# Reading a minibinder interface on a bacterial DUF1801 protein

The target is a bacterial protein containing a DUF1801 domain.

Target sequence: MQWEAITLEALYDKILAAEEQMQGELWRFWQLIQIFPEKWQQTPYGKHGGGFWVVAVVGKNIIWYNDIEEGFNLSSYEQYGSFRDYWCNQDELAEPVQALLTEIKMGGGGFGQAGPPQNMYA

Starting minibinder, 68 residues: SLEEVRRIVEQIAEGLDPDEAERLRAGVEYFKANGVDAEEIVEFFKSVGVQSPNLVAKFFRALRDGKQ

Modelled complex:
């Protein structure tokens, strides 16, 4: 049989199955970052299927489904709608969601913070 | 199931104004009767003002399960 790109319905099935494995902070994080799935351009591997489905965008990070290798992956991008880094992880969605949450919690500290005014004169 | 489809549609409708909710329900009845492509259905939901990808995913699961 010839390979065919994943349908949107089948992608949603994988997303919902993965959500059943998420709870607490992870589940809430996934709810905040998810988008209506979009096909983004990726060369050369994405061309045959018209791109790859992106399911979450946070800053310069995307979570996308590799329907050739059958797994969710985390990549960066430079311009919205396309990305270069092709990965072949066969992870379920919860894995890259957790990885991104962990990165934010470990690497997001301390820049440009402002506290309340030092002089609280009315 | 078709009952679960109705429940999800009403949950989506709670986030919409009355005109949008009426359009949503009419569109859903059209999709059930006419076999519209999934991507077109998603664009329709977005056009009426649906903002929850999660609820749309649940709609598709319920619709497929109701066709057994």
């Amino acid at each position: 049989m010839q390979w065919e790109a994943i349908t949107l319905e089948a992608l949603y099935d994988k997303i919902l199955a993965a959500e059943e494995q998420m709870q607490g902070e992870l589940w809430r994080f996934w709810q905040l970052i998810q988008i209506f799935p979009e096909k983004w351009q990726q060369t050369p591997y994405g061309k045959h299927g018209g791109g790859f489905w992106v399911v979450a965008v946070v800053g310069k990070n995307i979570i996308w489904y590799n329907d050739i290798e059958e797994g969710f992956n985390l990549s960066s991008y430079e311009q919205y709608g396309s990305f270069r880094d092709y990965w072949c992880n066969q992870d379920e969605l919860a894995e890259p969601v957790q990885a991104l949450l962990t990165e934010i919690k470990m690497g997001g500290g301390g820049f440009g913070q402002a506290g309340p005014p030092q002089n609280m004169y009315a | 199931s078709l009952e679960e489809v109705r429940r999800i549609v009403e949950q989506i409708a709670e986030g919409l104004d009355p005109d949008e909710a009426e359009r949503l329900r009419a569109g859903v009845e059209y999709f059930k009767a006419n076999g519209v492509d999934a991507e077109e259905i998603v664009e329709f939901f977005k056009s009426v003002g649906v903002q929850s990808p999660n609820l749309v995913a649940k709609f598709f699961r319920a619709l497929r399960d109701g066709k057994q």

The site on the target combines nonpolar helical residues (Leu8, Tyr12 and Leu16) with acidic neighbors (Glu9, Asp13, Glu19 and Glu20) and a loop carrying Gln34, Ile35 and Phe36. The binder faces it with helices 3 and 4.

All structures and binding effects described here come from computation, not from experiments. Each design makes substitutions in the current lead, the best binder so far, and is compared with it.

## Helix 4 and a loop away from the site

What does P53Y + R61I do? The binder's Pro53 rests against target Gln34, Ile35 and Phe36, while its Arg61 touches target Leu16 and forms a salt bridge with Glu20.

Prediction: The pair is strongly disfavored by the calculation. No reliable bound arrangement emerges, so there are no new contacts to interpret, and neither substitution can be blamed alone.

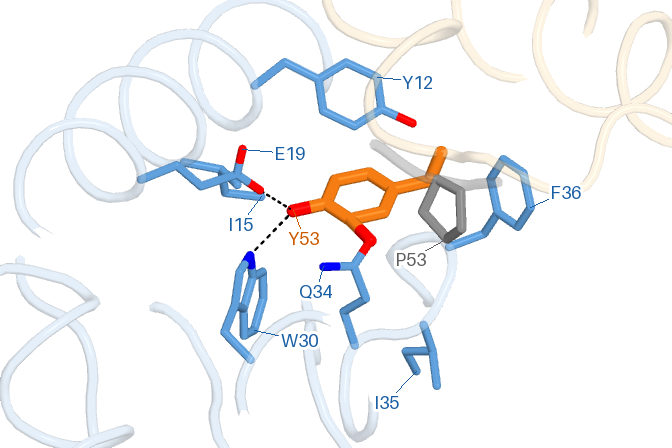
P53Y, with the old side chain in gray, the new one in orange, and target residues including Gln34, Ile35 and Phe36 in blue. Each close-up shows one of several predicted models, with close polar atoms joined by dashes; the description keeps to bonds found in a majority of the models.

How does D17T fare? Asp17 sits in a binder loop and makes no lasting contact with the target.

Prediction: D17T is computed to be favorable, and this design becomes the current lead. Threonine makes no lasting contact either, so the interface does not explain the gain.

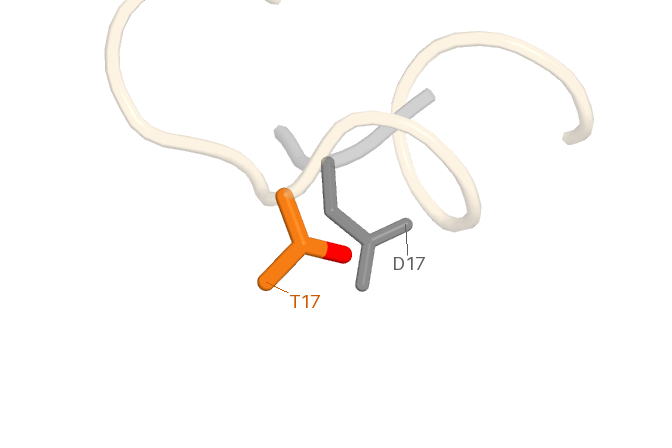
D17T, with no target residue near enough to be drawn.

What happens with R64I? Arg64, on binder helix 4, forms a salt bridge with target Asp13.

Prediction: This substitution is predicted to weaken binding greatly. Isoleucine does not engage the target, and binder Asn54 loses touch with target Gln31. Binder Arg61 picks up Asp13 and Phe60 reaches target Glu9, but these apparently cannot make up for removing a positive charge beside an acidic surface.

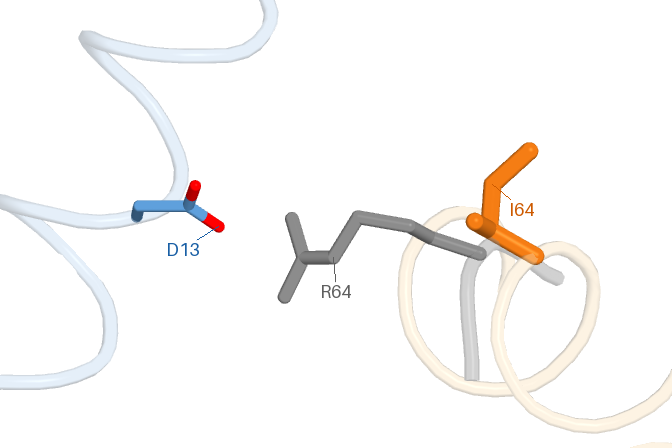
R64I beside target Asp13.

## Around the target's loop

What is the effect of K46W? Lys46, on binder helix 3, lies against the ring of target Phe36.

Prediction: The calculation strongly disfavors it. Tryptophan still touches Phe36, so the contacts offer no clear cause. Lysine's flexibility or its charge may suit this acidic target better than a large, rigid ring.

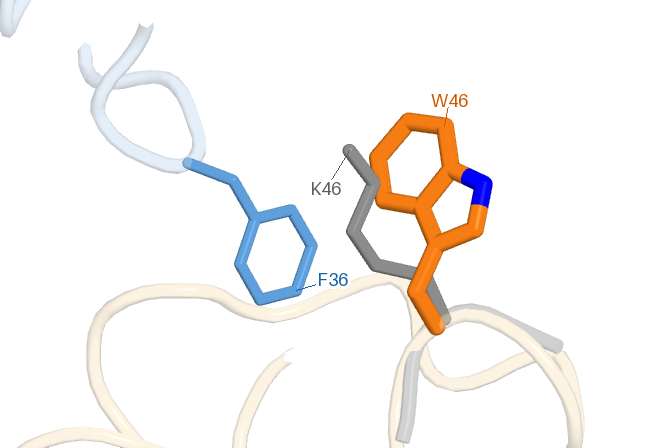
K46W next to target Phe36.

And K46H, which puts a smaller ring in place of the same lysine against target Phe36?

Prediction: Histidine is also computed to be highly unfavorable. It keeps the Phe36 contact, while binder Asn54 loses target Gln31. With rings of both sizes faring poorly, the loss of lysine's charge or flexibility seems a likelier cause than bulk alone.

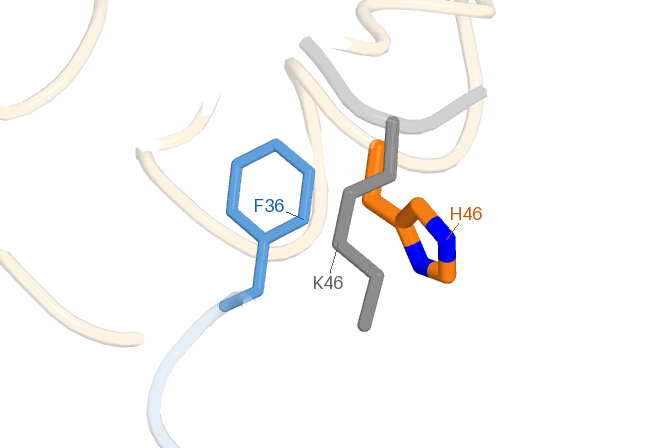
K46H next to target Phe36.

What does N54R change? Asn54, on binder helix 4, hydrogen-bonds to target Glu19, touches Gln31 and makes a backbone hydrogen bond with Gln34.

Prediction: Computed binding is essentially unchanged, and the current lead keeps asparagine. Arginine retains the backbone bond, forms a salt bridge with Glu19 and touches target Trp27 instead of Gln31, which looks like an even trade.

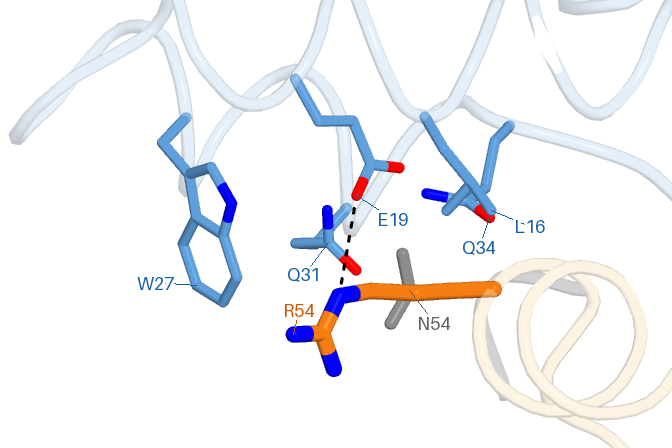
N54R among target Leu16, Glu19, Trp27, Gln31 and Gln34.

How does G35P + V42A compare? The binder's Gly35 is a loop residue with no persistent target contact, and its Val42, on helix 3, sits against target Tyr12 and Phe36.

Prediction: The pair is predicted to strengthen binding and joins D17T in the current lead. Pro35 stays off the target and Ala42 only grazes Leu8 and Tyr12, but binder Ala38 now meets target Tyr12, and binder Phe60 meets target Glu9. A smaller side chain may let the helices settle closer, or proline may stiffen the loop; their contributions cannot be separated.

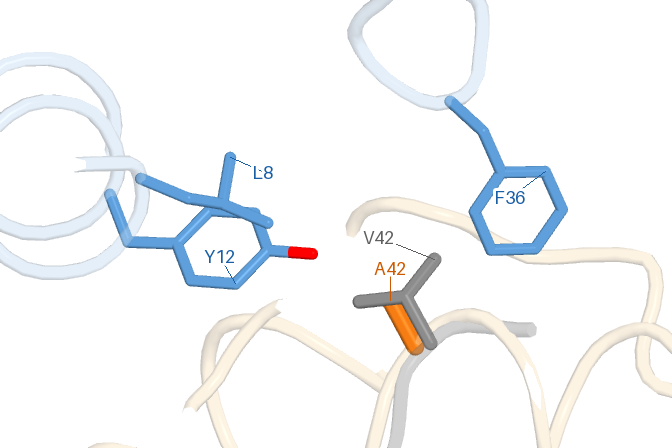
V42A near target Leu8, Tyr12 and Phe36.

What follows from P53K? Pro53, on binder helix 4, nestles against the target loop from Gln34 to Phe36.

Prediction: Lysine is disfavored by the calculation. It touches the same loop residues, but binder Asn54 loses its backbone hydrogen bond with Gln34, and target Tyr12 contacts binder Val56 in place of Ala38. Proline's compact ring probably helps hold the helix in position against the loop.

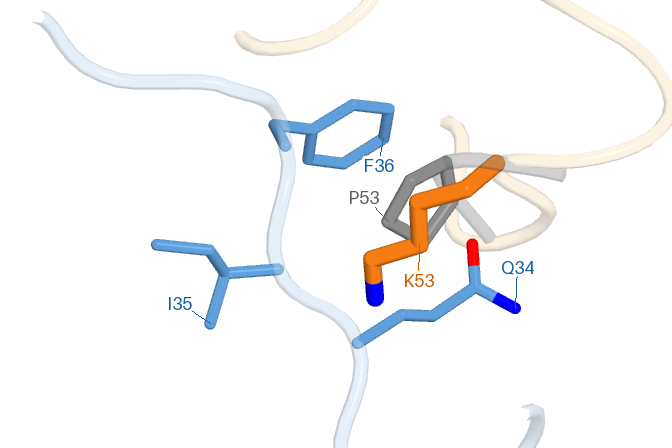
P53K against target Gln34, Ile35 and Phe36.

## Along the target's helical face

What about K46S + F60W? Binder Lys46 leans on target Phe36, and Phe60, on binder helix 4, lies against target Glu9 and Tyr12.

Prediction: Together they are computed to be unfavorable. Both new residues keep those partners. Binder Ala38 gains a backbone hydrogen bond with Glu9, but binder Asp37 also comes close to that negative charge. Repulsion or the missing lysine could contribute, though neither substitution is tested alone.

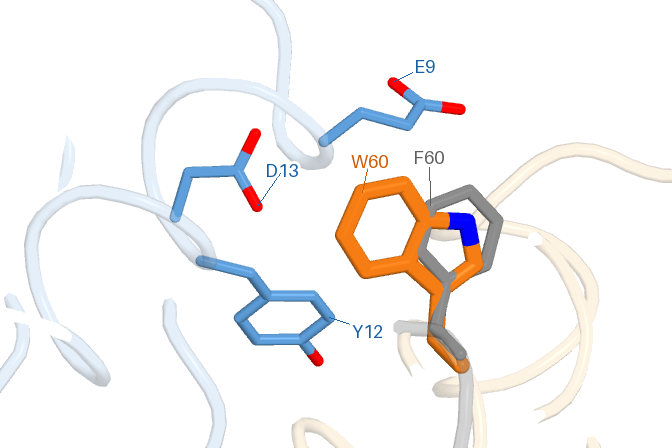
F60W beside target Glu9, Tyr12 and Asp13.

Where does E39A + K58L land? Glu39, on binder helix 3, touches target Leu8, and Lys58, on helix 4, touches target Leu16.

Prediction: The calculation finds little difference, and the pair is not carried forward. Ala39 only brushes Leu8, while Leu58 keeps the Leu16 contact. Binder Asn54 gains a hydrogen bond to target Gln31 as binder Arg61 loses its salt bridge with target Glu20, so gains and losses may cancel.

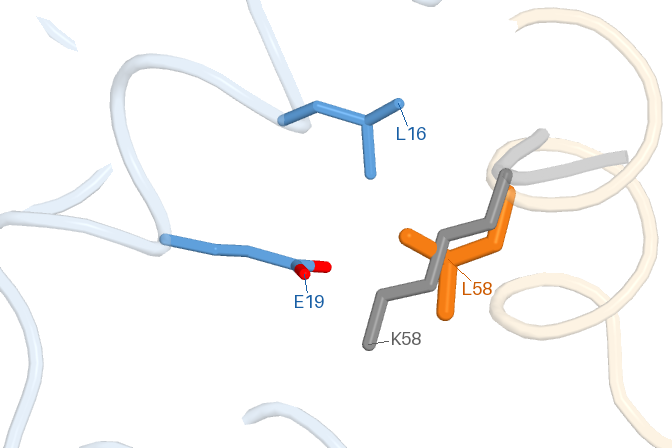
K58L near target Leu16 and Glu19.

What does F60K do? It swaps the binder's aromatic ring against target Glu9 and Tyr12 for a flexible, positive side chain.

Prediction: F60K is predicted to weaken binding sharply. Lysine forms a salt bridge with Glu9 but gives up Tyr12. Aromatic packing seems to be worth more here than an added charge pair.

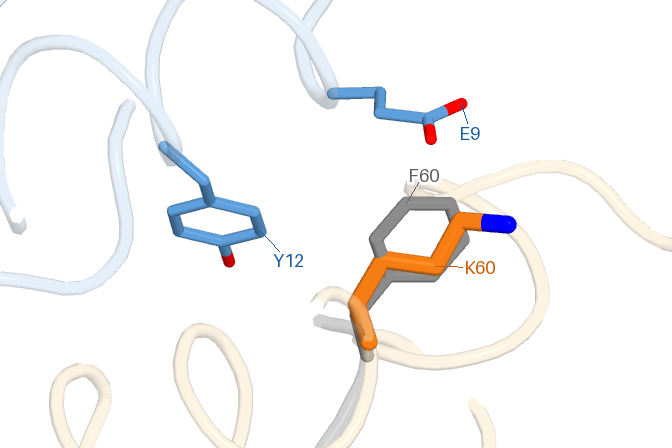
F60K beside target Glu9 and Tyr12.

## Between the target's Tyr12 and Phe36

How does V56W fare? Val56, on binder helix 4, rests against target Phe36.

Prediction: Tryptophan is heavily disfavored by the calculation, which cannot place the binder with confidence. A plausible reason is that so large a ring does not fit the space valine occupies.

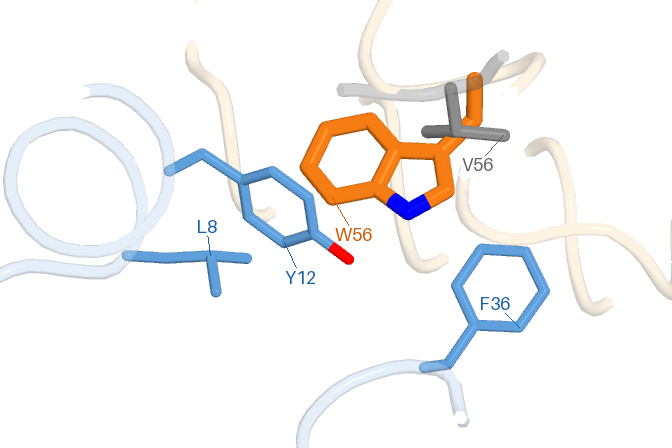
V56W with target Leu8, Tyr12 and Phe36.

What happens with P53R, which replaces the binder proline that meets target Gln34, Ile35 and Phe36?

Prediction: Arginine is computed to be very unfavorable. As with lysine, the loop contacts remain, binder Asn54 loses its backbone bond with Gln34, and target Tyr12 exchanges binder Ala38 for Val56. The repeated pattern suggests that long, positive side chains here shift the way the binder sits.

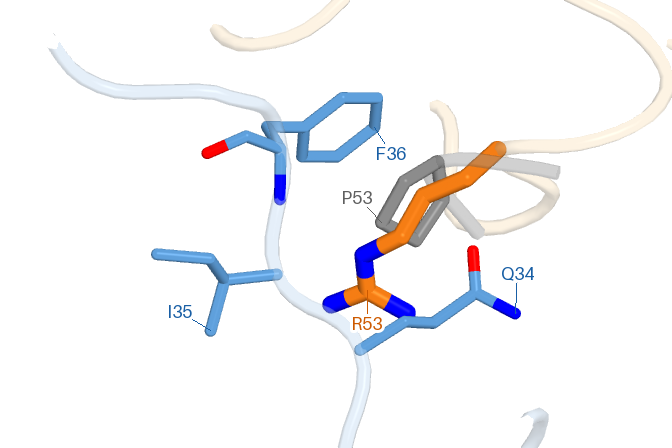
P53R against target Gln34, Ile35 and Phe36.

And V56T? The binder valine against target Phe36 becomes a residue of similar shape, with a hydroxyl in place of a methyl group.

Prediction: The calculation favors V56T, and it enters the current lead. Threonine keeps the Phe36 contact, binder Asn54 adds packing against target Gln34, and binder Lys58 gains a salt bridge with target Glu19. Unlike tryptophan, threonine presumably fits the space and allows its neighbors to settle into place.

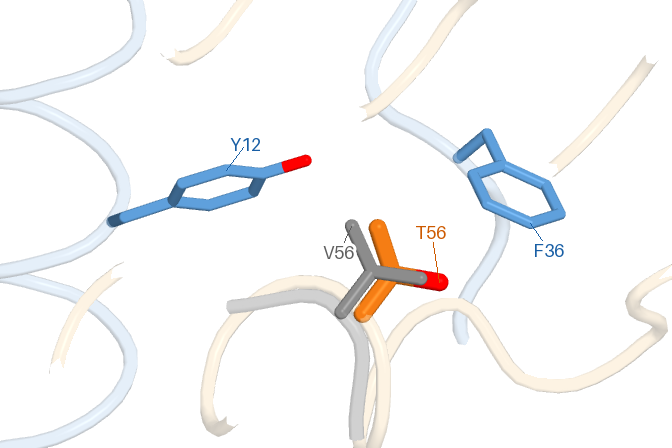
V56T near target Tyr12 and Phe36.

## Helix 4 and the loop leading into it

What is the effect of R64K? In the current lead, binder Arg64 forms salt bridges with target Glu9 and Asp13.

Prediction: R64K is predicted to weaken binding. Lysine holds Glu9 but not Asp13. Binder Arg61 switches from target Glu20 to Asp13, and the contacts gained with V56T disappear. Arginine's broad guanidinium group can probably span neighboring acids in a way that lysine's amine cannot.

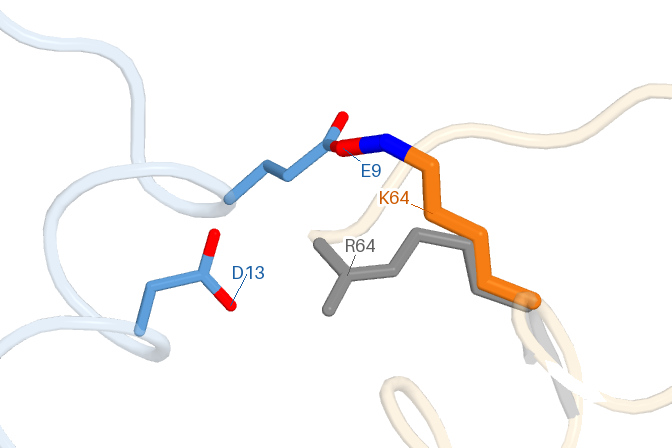
R64K beside target Glu9 and Asp13.

How does Q51W + F60K compare? Gln51, in a binder loop, just skims target Phe36, while binder Phe60 lies against target Glu9 and Tyr12.

Prediction: This combination is computed to be highly unfavorable, with no dependable placement on the target. F60K alone is strongly disfavored in an earlier lead and may be enough to account for this, leaving the effect of Q51W unknown.

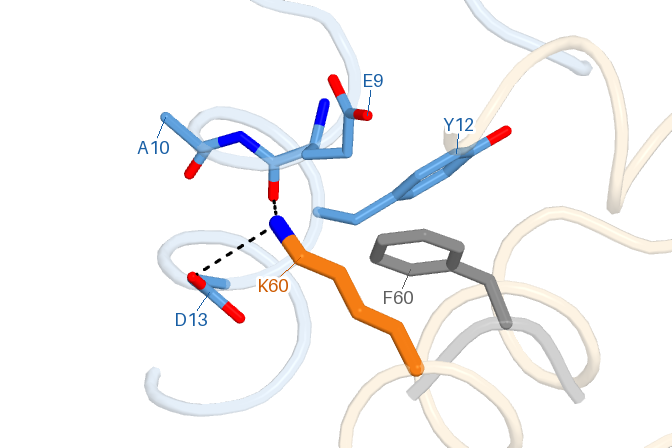
F60K with target Glu9, Ala10, Tyr12 and Asp13.

What does Q51V do on its own, replacing the binder glutamine at the fringe of target Phe36?

Prediction: Valine is computed to be roughly neutral, so Gln51 stays. The new side chain also makes only glancing contact with Phe36, which may be why the exchange matters little.

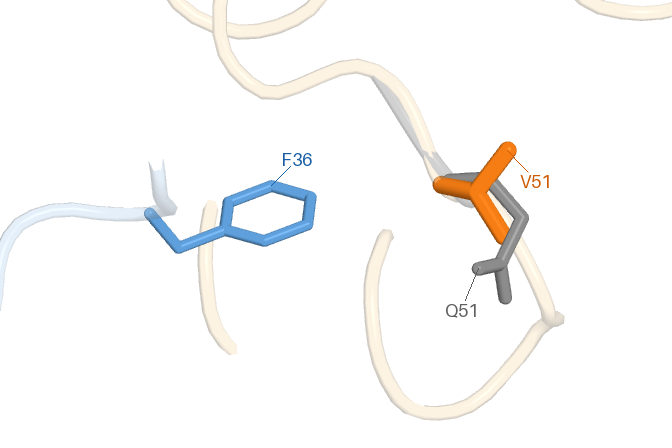
Q51V near target Phe36.

What follows from A57F? Ala57, on binder helix 4, sits against target Tyr12 and Leu16.

Prediction: Phenylalanine is strongly disfavored by the calculation. It keeps those partners and adds target Ile15 and Pro37, but contacts elsewhere suffer. The binder loses Asn54's packing with target Gln34, Lys58's salt bridge with Glu19 and Arg64's with Glu9. Binder Ala38 gains a backbone hydrogen bond with Glu9, while binder Asp37 approaches that like charge. The ring probably wedges the helix out of position.

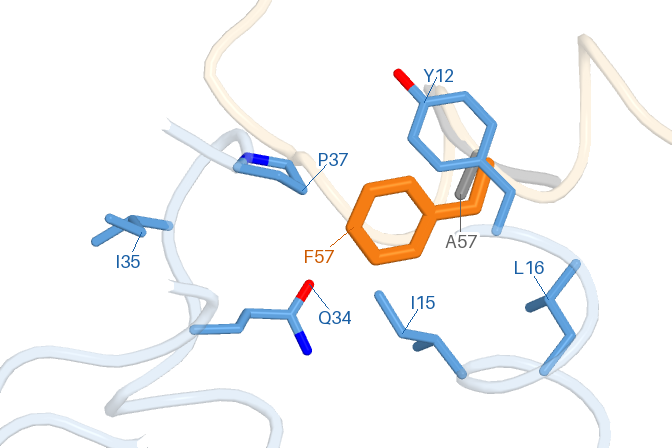
A57F among target residues including Tyr12, Ile15, Leu16 and Pro37.

What about R64N, which puts a short, neutral amide where binder Arg64 pairs with target Glu9 and Asp13?

Prediction: Binding is predicted to weaken greatly, and the current lead stands. Asparagine makes no lasting target contact, and binder Asn54 loses its packing with target Gln34. Taken with isoleucine and lysine, this suggests that position 64 needs both reach and positive charge, best supplied by arginine.

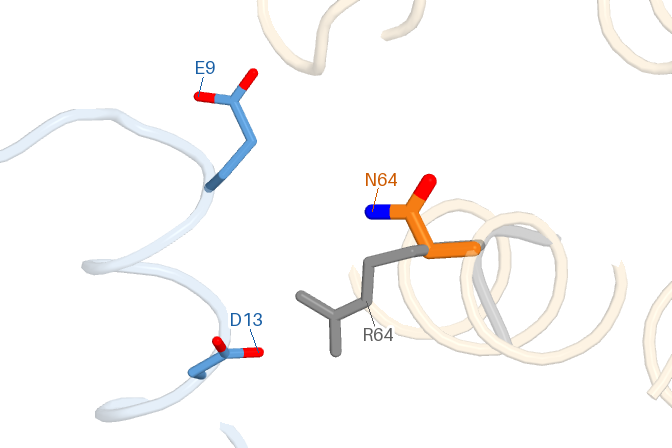
R64N beside target Glu9 and Asp13.

## The interface as a whole

The best design overall carries D17T + G35P + V42A + V56T and is predicted to bind far better than the starting design, with a confidently modelled interface.

Final sequence: SLEEVRRIVEQIAEGLTPDEAERLRAGVEYFKANPVDAEEIAEFFKSVGVQSPNLTAKFFRALRDGKQ

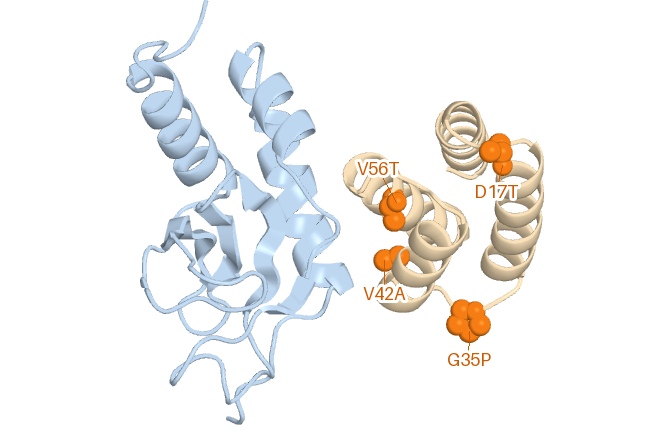
The final complex, with the target in pale blue, the binder in pale orange, and side chains that differ from the start as orange spheres.

The predictions favor a binder whose helix 4 carries most of the interface and keeps its closest-fitting positions compact: proline at 53 against the target loop, threonine at 56 against target Phe36, and alanine at 57 against target Tyr12 and Leu16. At binder position 60, they favor phenylalanine against target Tyr12.

Around this center, the preferred design meets the target's acids with positive and polar side chains. The clearest preference is for binder Arg64, paired with target Glu9 and Asp13. Binder Lys58 and Arg61 pair with target Glu19 and Glu20, although neither is tested alone, and position 54 accepts asparagine or arginine, both of which keep the backbone bond with target Gln34. On binder helix 3, lysine at 46 is preferred to the rings tried, and alanine at 42 is favored together with proline at 35. Threonine at 17 is favored for reasons the contacts do not reveal.

The calculations argue against large rings at 56 and 57, long positive side chains at 53, lysine at 60, and shorter, neutral residues at 64. On this target, an added contact is not expected to help if it costs the aromatic packing or disturbs the surrounding salt bridges.